Interviewer: The target is the flagellar secretion chaperone FliS from Psychromonas: MRRSLQQYKNSSMNNIEQADPHTLVSLIMQHIQGNLAGAKGAIERKEIENRNTMLTRVIGLIGELQNSLDMEKGGEISTNLYDLYAYMIRRVNQATRHNDAEPLTEVLKLITEIKSGWDGIPLDIRQQYNR
The starting binder is a nanobody: QVQLQESGGGLVQAGGSLRLSCAASGTIFRSNVVGWYRQAPGKEREFVAAILPKGSILYADSVKGRFTISRDNAKNTVYLQMNSLKPEDTAVYYCAVNRLKFLFSGGYDYWGQGTQVTVSS

Predicted structure:
């Protein structure tokens, strides 16, 4: 089990505003989930062009999540998430290279767990880092 | 202070097109999320489209394939091309700019005044 993911899951988040940065990150994760599911289907049906379109979107969106990390204020959590996102990108590339849905199933599980923890972090914990 | 100014709204027949523009004071768009949101009477404000800092684009499912978001960094302007408009697209459309940072880094939320889009059946 990855230590970074376990640390992340120990936090609870509430997402109560649609346009704030927290909501935007949750929306990005939702789109990653949808494109991963679509790409798994495209792999099964051998729709290579659709697979590539959706997985290119996934890689771009994971890159947006990496770019959003505050490496100074986020400390160990940000470092661990950065590495986890890099791992997920490598697994998505492996799925493309081998036309293999198994790495996408893994990435989908990982992003779902990250999103669950993200959506549950309490507001008071979030404000601790905004100081 | 950043100010956002939307334009391009109006009344249009179903099936028609409009192009919304959002101009910002200063060069705010390159490092921020720029998005469009809309609010119909009696409903909550909902997401329409956004361009993320690294260039990824998101659309709400209800507008995908009909709306196109784009930006011109030289003009500090973001556009929303709206095609195949439906009465359900009737709303006040807002441009918004946010810094996309991990939740504890605080970002600026800037909103325009909104522009009315009315699609008659």
């Amino acid at each position: 089990m990855r230590r970074s993911l376990q640390q992340y899951k120990n936090s609870s988040m509430n997402n109560i505003e649609q346009a704030d940065p927290h909501t935007l990150v949750s929306l990005i994760m939702q789109h990653i989930q949808g494109n991963l599911a679509g790409a798994k289907g495209a792999i099964e049906r051998k729709e290579i062009e659709n697979r590539n379109t959706m997985l290119t979107r996934v890689i771009g969106l994971i890159g947006e999540l990496q770019n959003s990390l505050d490496m100074e204020k986020g400390g160990e959590i940000s470092t661990n998430l950065y590495d986890l996102y890099a791992y997920m990108i490598r697994r998505v590339n492996q799925a493309t290279r081998h036309n293999d849905a198994e790495p996408l199933t893994e990435v989908l599980k990982l992003i779902t767990e990250i999103k669950s923890g993200w959506d549950g972090i309490p507001l008071d914990i979030r404000q601790q880092y905004n100081r | 202070q950043v100010q956002l100014q939307e334009s391009g709204g109006g009344l249009v027949q179903a099936g028609g097109s409009l192009r919304l523009s959002c101009a910002a004071s200063g060069t705010i768009f390159r490092s921020n999320v720029v998005g469009w949101y809309r609010q119909a009477p009696g409903k909550e404000r909902e997401f329409v489209a956004a361009i993320l800092p690294k260039g990824s684009i998101l659309y709400a499912d209800s507008v995908k394939g009909r709306f196109t978001i784009s930006r011109d960094n030289a003009k500090n302007t973001v556009y929303l091309q709206m095609n195949s408009l439906k009465p359900e697209d009737t709303a006040v459309y807002y441009c918004a700019v946010n810094r996309l940072k991990f939740l504890f880094s605080g970002g600026y939320d800037y909103w325009g005044q909104g522009t009315q889009v009315t699609v008659s059946s």
Where do they meet?

Designer: On a largely helical face of FliS. The binder's CDR2 sits by target residues Ile28, His31 and Glu64, while CDR3 lies along the target's Leu24, Val25, Ser68 and Trp118. Numbering is sequential along each chain, not by antibody convention. All structures and binding effects here come from computation rather than measurement.

Interviewer: Should I expect a trial of L52G, G55D, R99G and F102V to boost binding?

Designer: No, expect a decline. The pose changes, and none of these positions keeps a steady contact. The binder gives up Leu52's packing on the target's Ile28 and Glu64, Gly55's backbone hydrogen bond to Glu64, and Phe102's hold on Ser68, Leu69, Leu81 and Trp118. No single substitution can be blamed. The start remains the template, our best design so far.

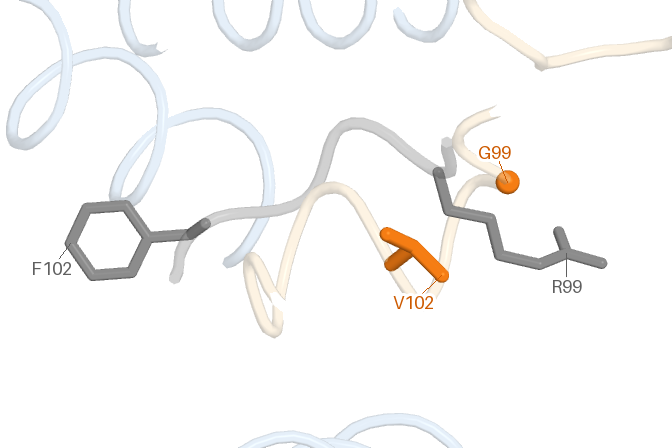
F102V and R99G, with the old binder laid onto the new pose; old side chains are gray, new ones orange, and target residues blue, though none is close enough to draw here. In every panel, a dashed line is a polar contact in that particular model; the discussion ignores those that don't recur across predictions.

Interviewer: Is G55V alone expected to keep, gain or lose binding?

Designer: It is likely to lose a great deal. Val55 keeps the backbone hydrogen bond to the target's Glu64, but the pose shifts: the binder's Leu100 leaves target Leu24, while its Leu103 reaches target Leu81. Glycine may allow a CDR2 backbone shape that larger residues resist.

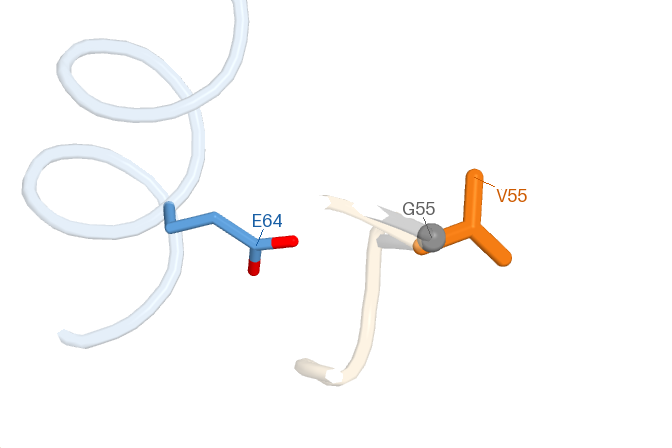
G55V beside the target's Glu64.

Interviewer: Does L52P give the target a stronger partner than the template?

Designer: No, a far weaker one is predicted. Leu52 rests against the target's Ile28 and Glu64, whereas the proline variant has no reliable placement. Proline shortens the side chain and constrains the backbone, and either could matter.

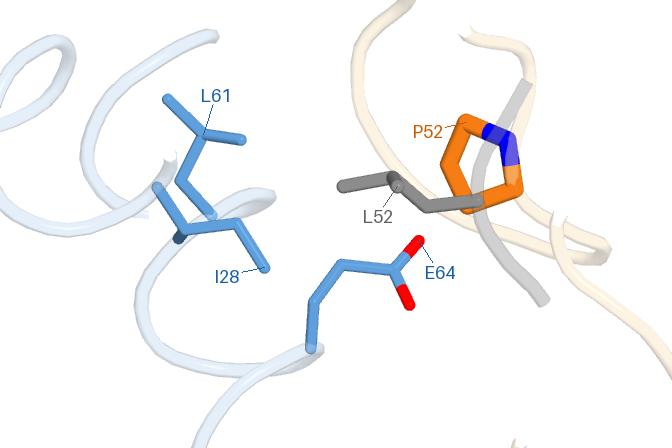
L52P laid onto the earlier pose, with target Ile28, Leu61 and Glu64.

Interviewer: Is binding preserved, improved or reduced following N98F?

Designer: Improved, by prediction. In CDR3, Asn98 only grazes the target's Ala19, while Phe98 packs against its Pro21 and Leu24. An aromatic ring plausibly covers that nonpolar patch better than a small amide. Although the binder's Leu58 loses contact with target Leu61, this becomes the template.

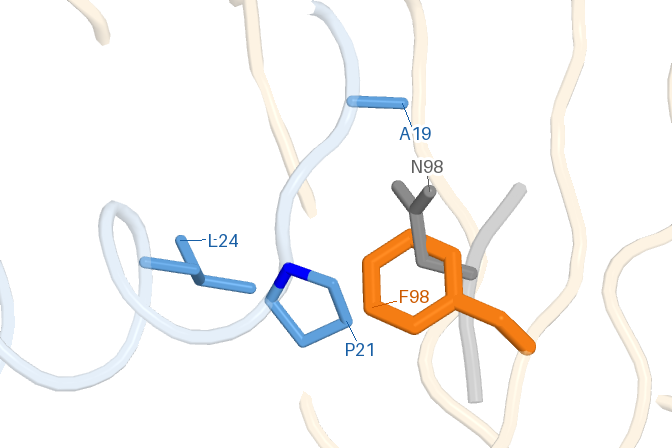
N98F with target Ala19, Pro21 and Leu24.

Interviewer: Tell me whether a variant with V33I, L100S, K101S and F104H gains or loses affinity.

Designer: It loses predicted affinity heavily, and its pose is uncertain. In the template, Val33 in CDR1 meets the target's Leu24, Leu100 its Val25 and Ser68, and Phe104 its Lys73 and Gly74; Lys101 contributes little contact. Making CDR3 less hydrophobic may be costly, but the substitutions cannot be separated.

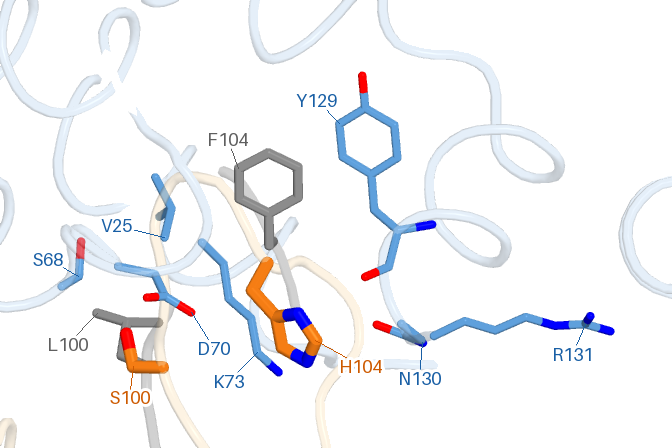
F104H and L100S near target Val25, Ser68, Asp70 and Lys73.

Interviewer: What happens when the binder carries L52K?

Designer: Binding is predicted to deteriorate sharply, with no dependable pose. Lysine might seem a match for the target's acidic Glu64, but Leu52 also covers its hydrophobic Ile28, where a charge is presumably unwelcome.

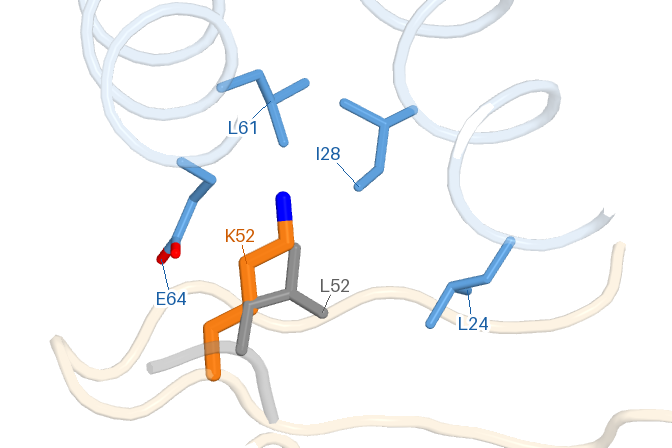
L52K laid onto the earlier pose, with target Leu24, Ile28, Leu61 and Glu64.

Interviewer: Should I expect G55I with L58F to boost binding?

Designer: No, expect a steep decline. The template's Gly55 bonds to the target's Glu64 and its Leu58 packs on Leu27 and His31, but this variant cannot be placed with confidence. Isoleucine may repeat valine's problem at 55, so the effect of Phe58 stays unknown.

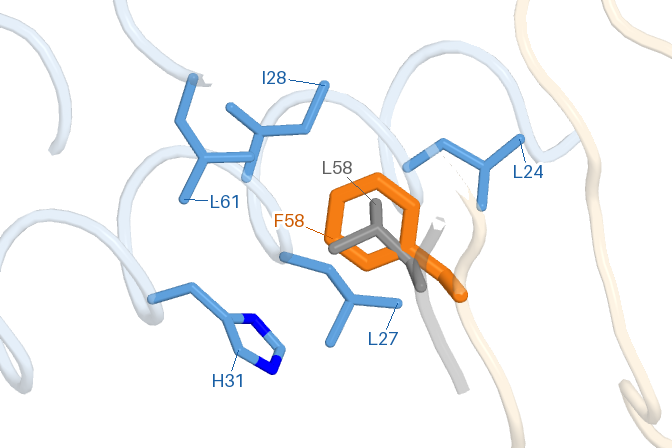
L58F among target Leu27, Ile28, His31 and Leu61.

Interviewer: Is the F98H and F104N variant expected to keep, gain or lose binding?

Designer: It is likely to lose binding. His98 retains the target's Leu24 but lets go of Pro21. Asn104 trades packing on target Lys73 and Gly74 for a hydrogen bond to Asp70, and the binder's Leu58 regains target Leu61. Those gains apparently fail to repay the lost packing.

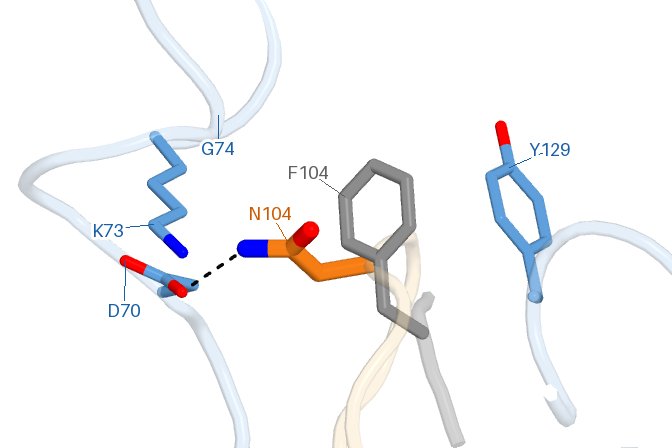
F104N with target Asp70, Lys73, Gly74 and Tyr129.

Interviewer: Could L100I with F102E make a stronger partner?

Designer: No, a much weaker one is predicted, and no convincing pose emerges. Leu100 lies on the target's Val25 and Ser68, and Phe102 nestles among its Val25, Met29, Leu69, Leu81 and Trp118. Burying glutamate's charge there is the likelier problem, though isoleucine's different branching could contribute.

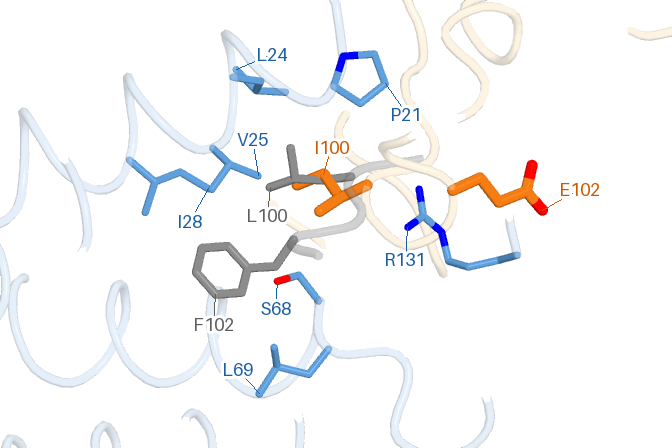
L100I and F102E near target Val25, Ile28, Ser68 and Leu69.

Interviewer: Is binding preserved, improved or reduced following K101N?

Designer: Roughly preserved, in the prediction. Both side chains only brush the target's Ser68, Asp70 and Trp118, suggesting that the charge matters little here. The binder's Ile57 gains a backbone hydrogen bond to target Arg57, and its Phe102 reaches target Ile114, without clear benefit. The template keeps lysine.

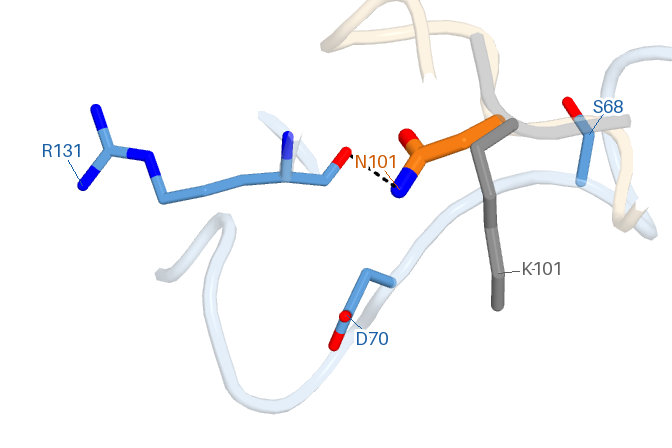
K101N with target Ser68, Asp70 and Arg131.

Interviewer: Tell me whether F102M with F104G gains or loses affinity.

Designer: It gains predicted affinity. Met102 keeps the target's Val25, Met29 and Trp118, exchanges packing on Ser68, Leu69 and Leu81 for Leu65 and Tyr85, and adds a backbone hydrogen bond with Asp70 to the one with Ser68. Gly104 gives up target Lys73 and Gly74, and just skims Asp70. Flexible methionine may fit the pocket better, or glycine may let the loop settle. Both enter the template.

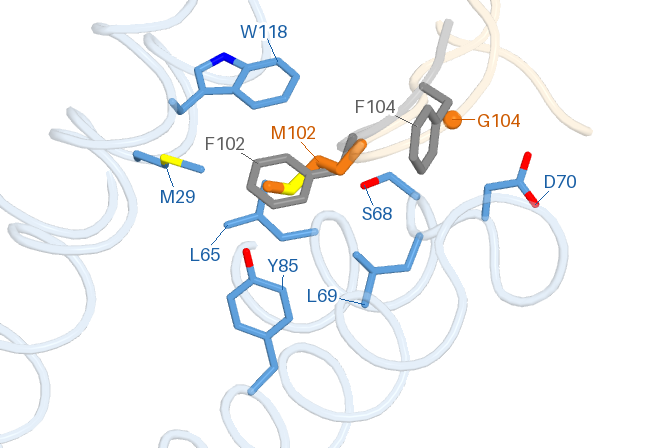
F102M and F104G with target Met29, Leu65, Asp70, Tyr85 and Trp118.

Interviewer: What happens with P53K, K54L, G107S and D109A together?

Designer: Binding is expected to improve. Pro53 hardly engages the target, whereas Lys53 hydrogen-bonds to its Asn67 and, through the backbone, to Glu64. Leu54 keeps lysine's contacts with those two but drops Gly63. In CDR3, Ser107 now packs on target Pro21 and Ala109 grazes it. The binder's Leu100 moves from target Ser68 to Pro21, its Lys101 meets target Asp70, and its Leu103 forms a backbone bond with target Gly74. Both loops seem better seated, with credit belonging to the set. All four carry forward.

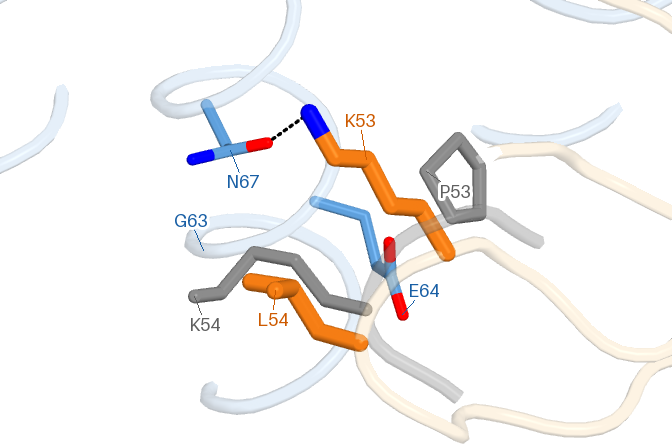
K54L and P53K with target Gly63, Glu64 and Asn67.

Interviewer: Should I expect a boost from G104H?

Designer: No, expect a decline. Glycine lightly touches the target's Asp70 and Lys73, and histidine only its Tyr129. The neighbors suffer: binder residues Lys101 and Met102 lose their links to target Asp70, and Leu103 its bond to target Gly74. In this template, glycine probably lets the loop lie close.

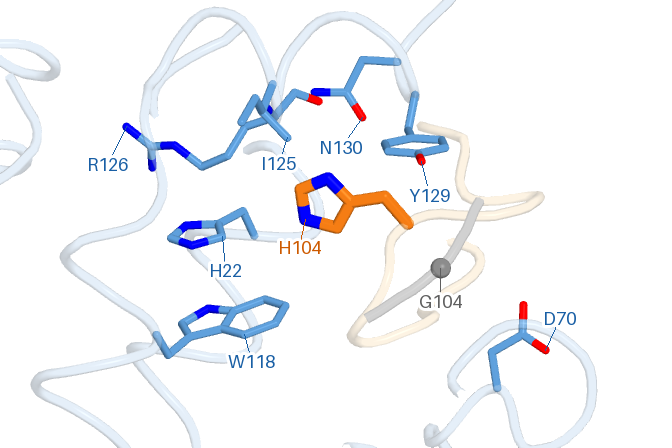
G104H near target Asp70, Trp118 and Tyr129.

Interviewer: Are L52I, L58I, R99E and L103M together expected to keep, gain or lose binding?

Designer: They are likely to lose binding. Ile52 keeps leucine's contacts, and Glu99, like arginine, scarcely reaches the target's Pro21. Ile58 swaps target Ile28 and Leu61 for Leu27, while Met103 adds target Leu81 and Trp118. The binder's Lys53 loses its bond to target Asn67, and its Lys101 leaves target Asp70. These losses may outweigh the added packing, but no culprit is isolated.

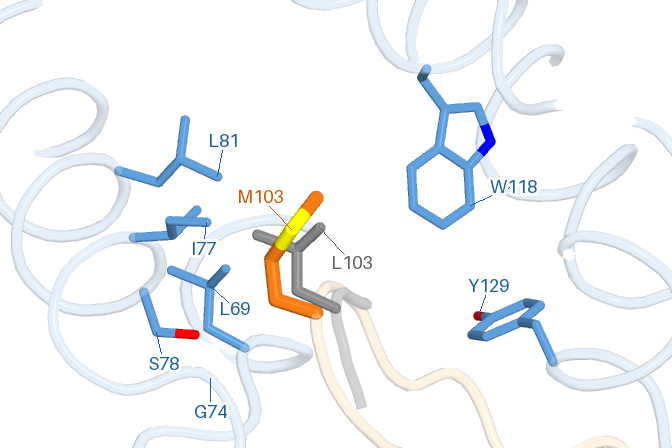
L103M with target Gly74, Ile77, Leu81 and Trp118.

Interviewer: Does I57T give the target a stronger partner?

Designer: No, an about equivalent one is predicted. Neither side chain at this CDR2 position steadily contacts the target, which fits that result. The template keeps isoleucine.

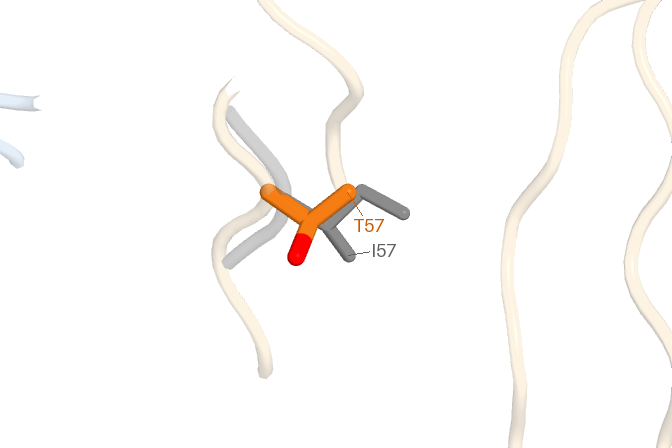
I57T, with no target residue close enough to draw.

Interviewer: Which design is best overall?

Designer: The one carrying P53K, K54L, N98F, F102M, F104G, G107S and D109A. It is predicted to bind far better than the start, with a confidently modelled interface: QVQLQESGGGLVQAGGSLRLSCAASGTIFRSNVVGWYRQAPGKEREFVAAILKLGSILYADSVKGRFTISRDNAKNTVYLQMNSLKPEDTAVYYCAVFRLKMLGSGSYAYWGQGTQVTVSS

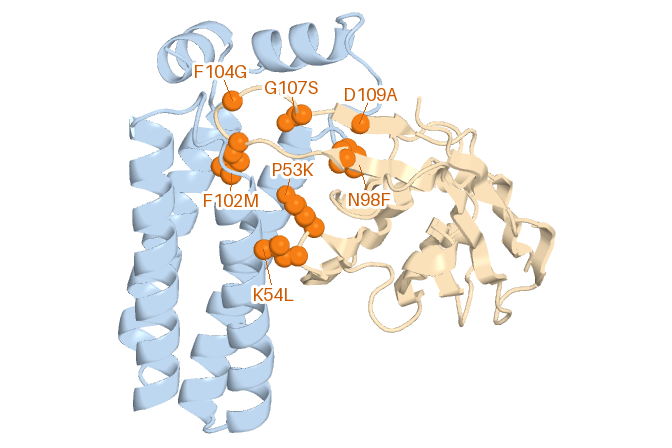
The final complex, target pale blue and binder pale orange, with side chains that differ from the start as orange spheres.

Interviewer: What does this target want from a binder?

Designer: The predictions favor nonpolar packing supported by backbone hydrogen bonds. In CDR2, that means leucines at 52 and 58 over the target's Ile28, and residues 53 to 56 bonding to its Glu64, with glycine at 55. In CDR3, they favor Phe98 and Leu100 over the target's Pro21 and Leu24, and Met102 in the hydrophobic pocket by its Met29 and Trp118. Glycine at 104 appears to help the loop bond to target Asp70 and Gly74. Binder positions 57 and 101 tolerate the polar replacements tried. The predictions argue against proline or lysine at 52, branched residues at 55, histidine in place of Gly104 and, less certainly, a charge at 102.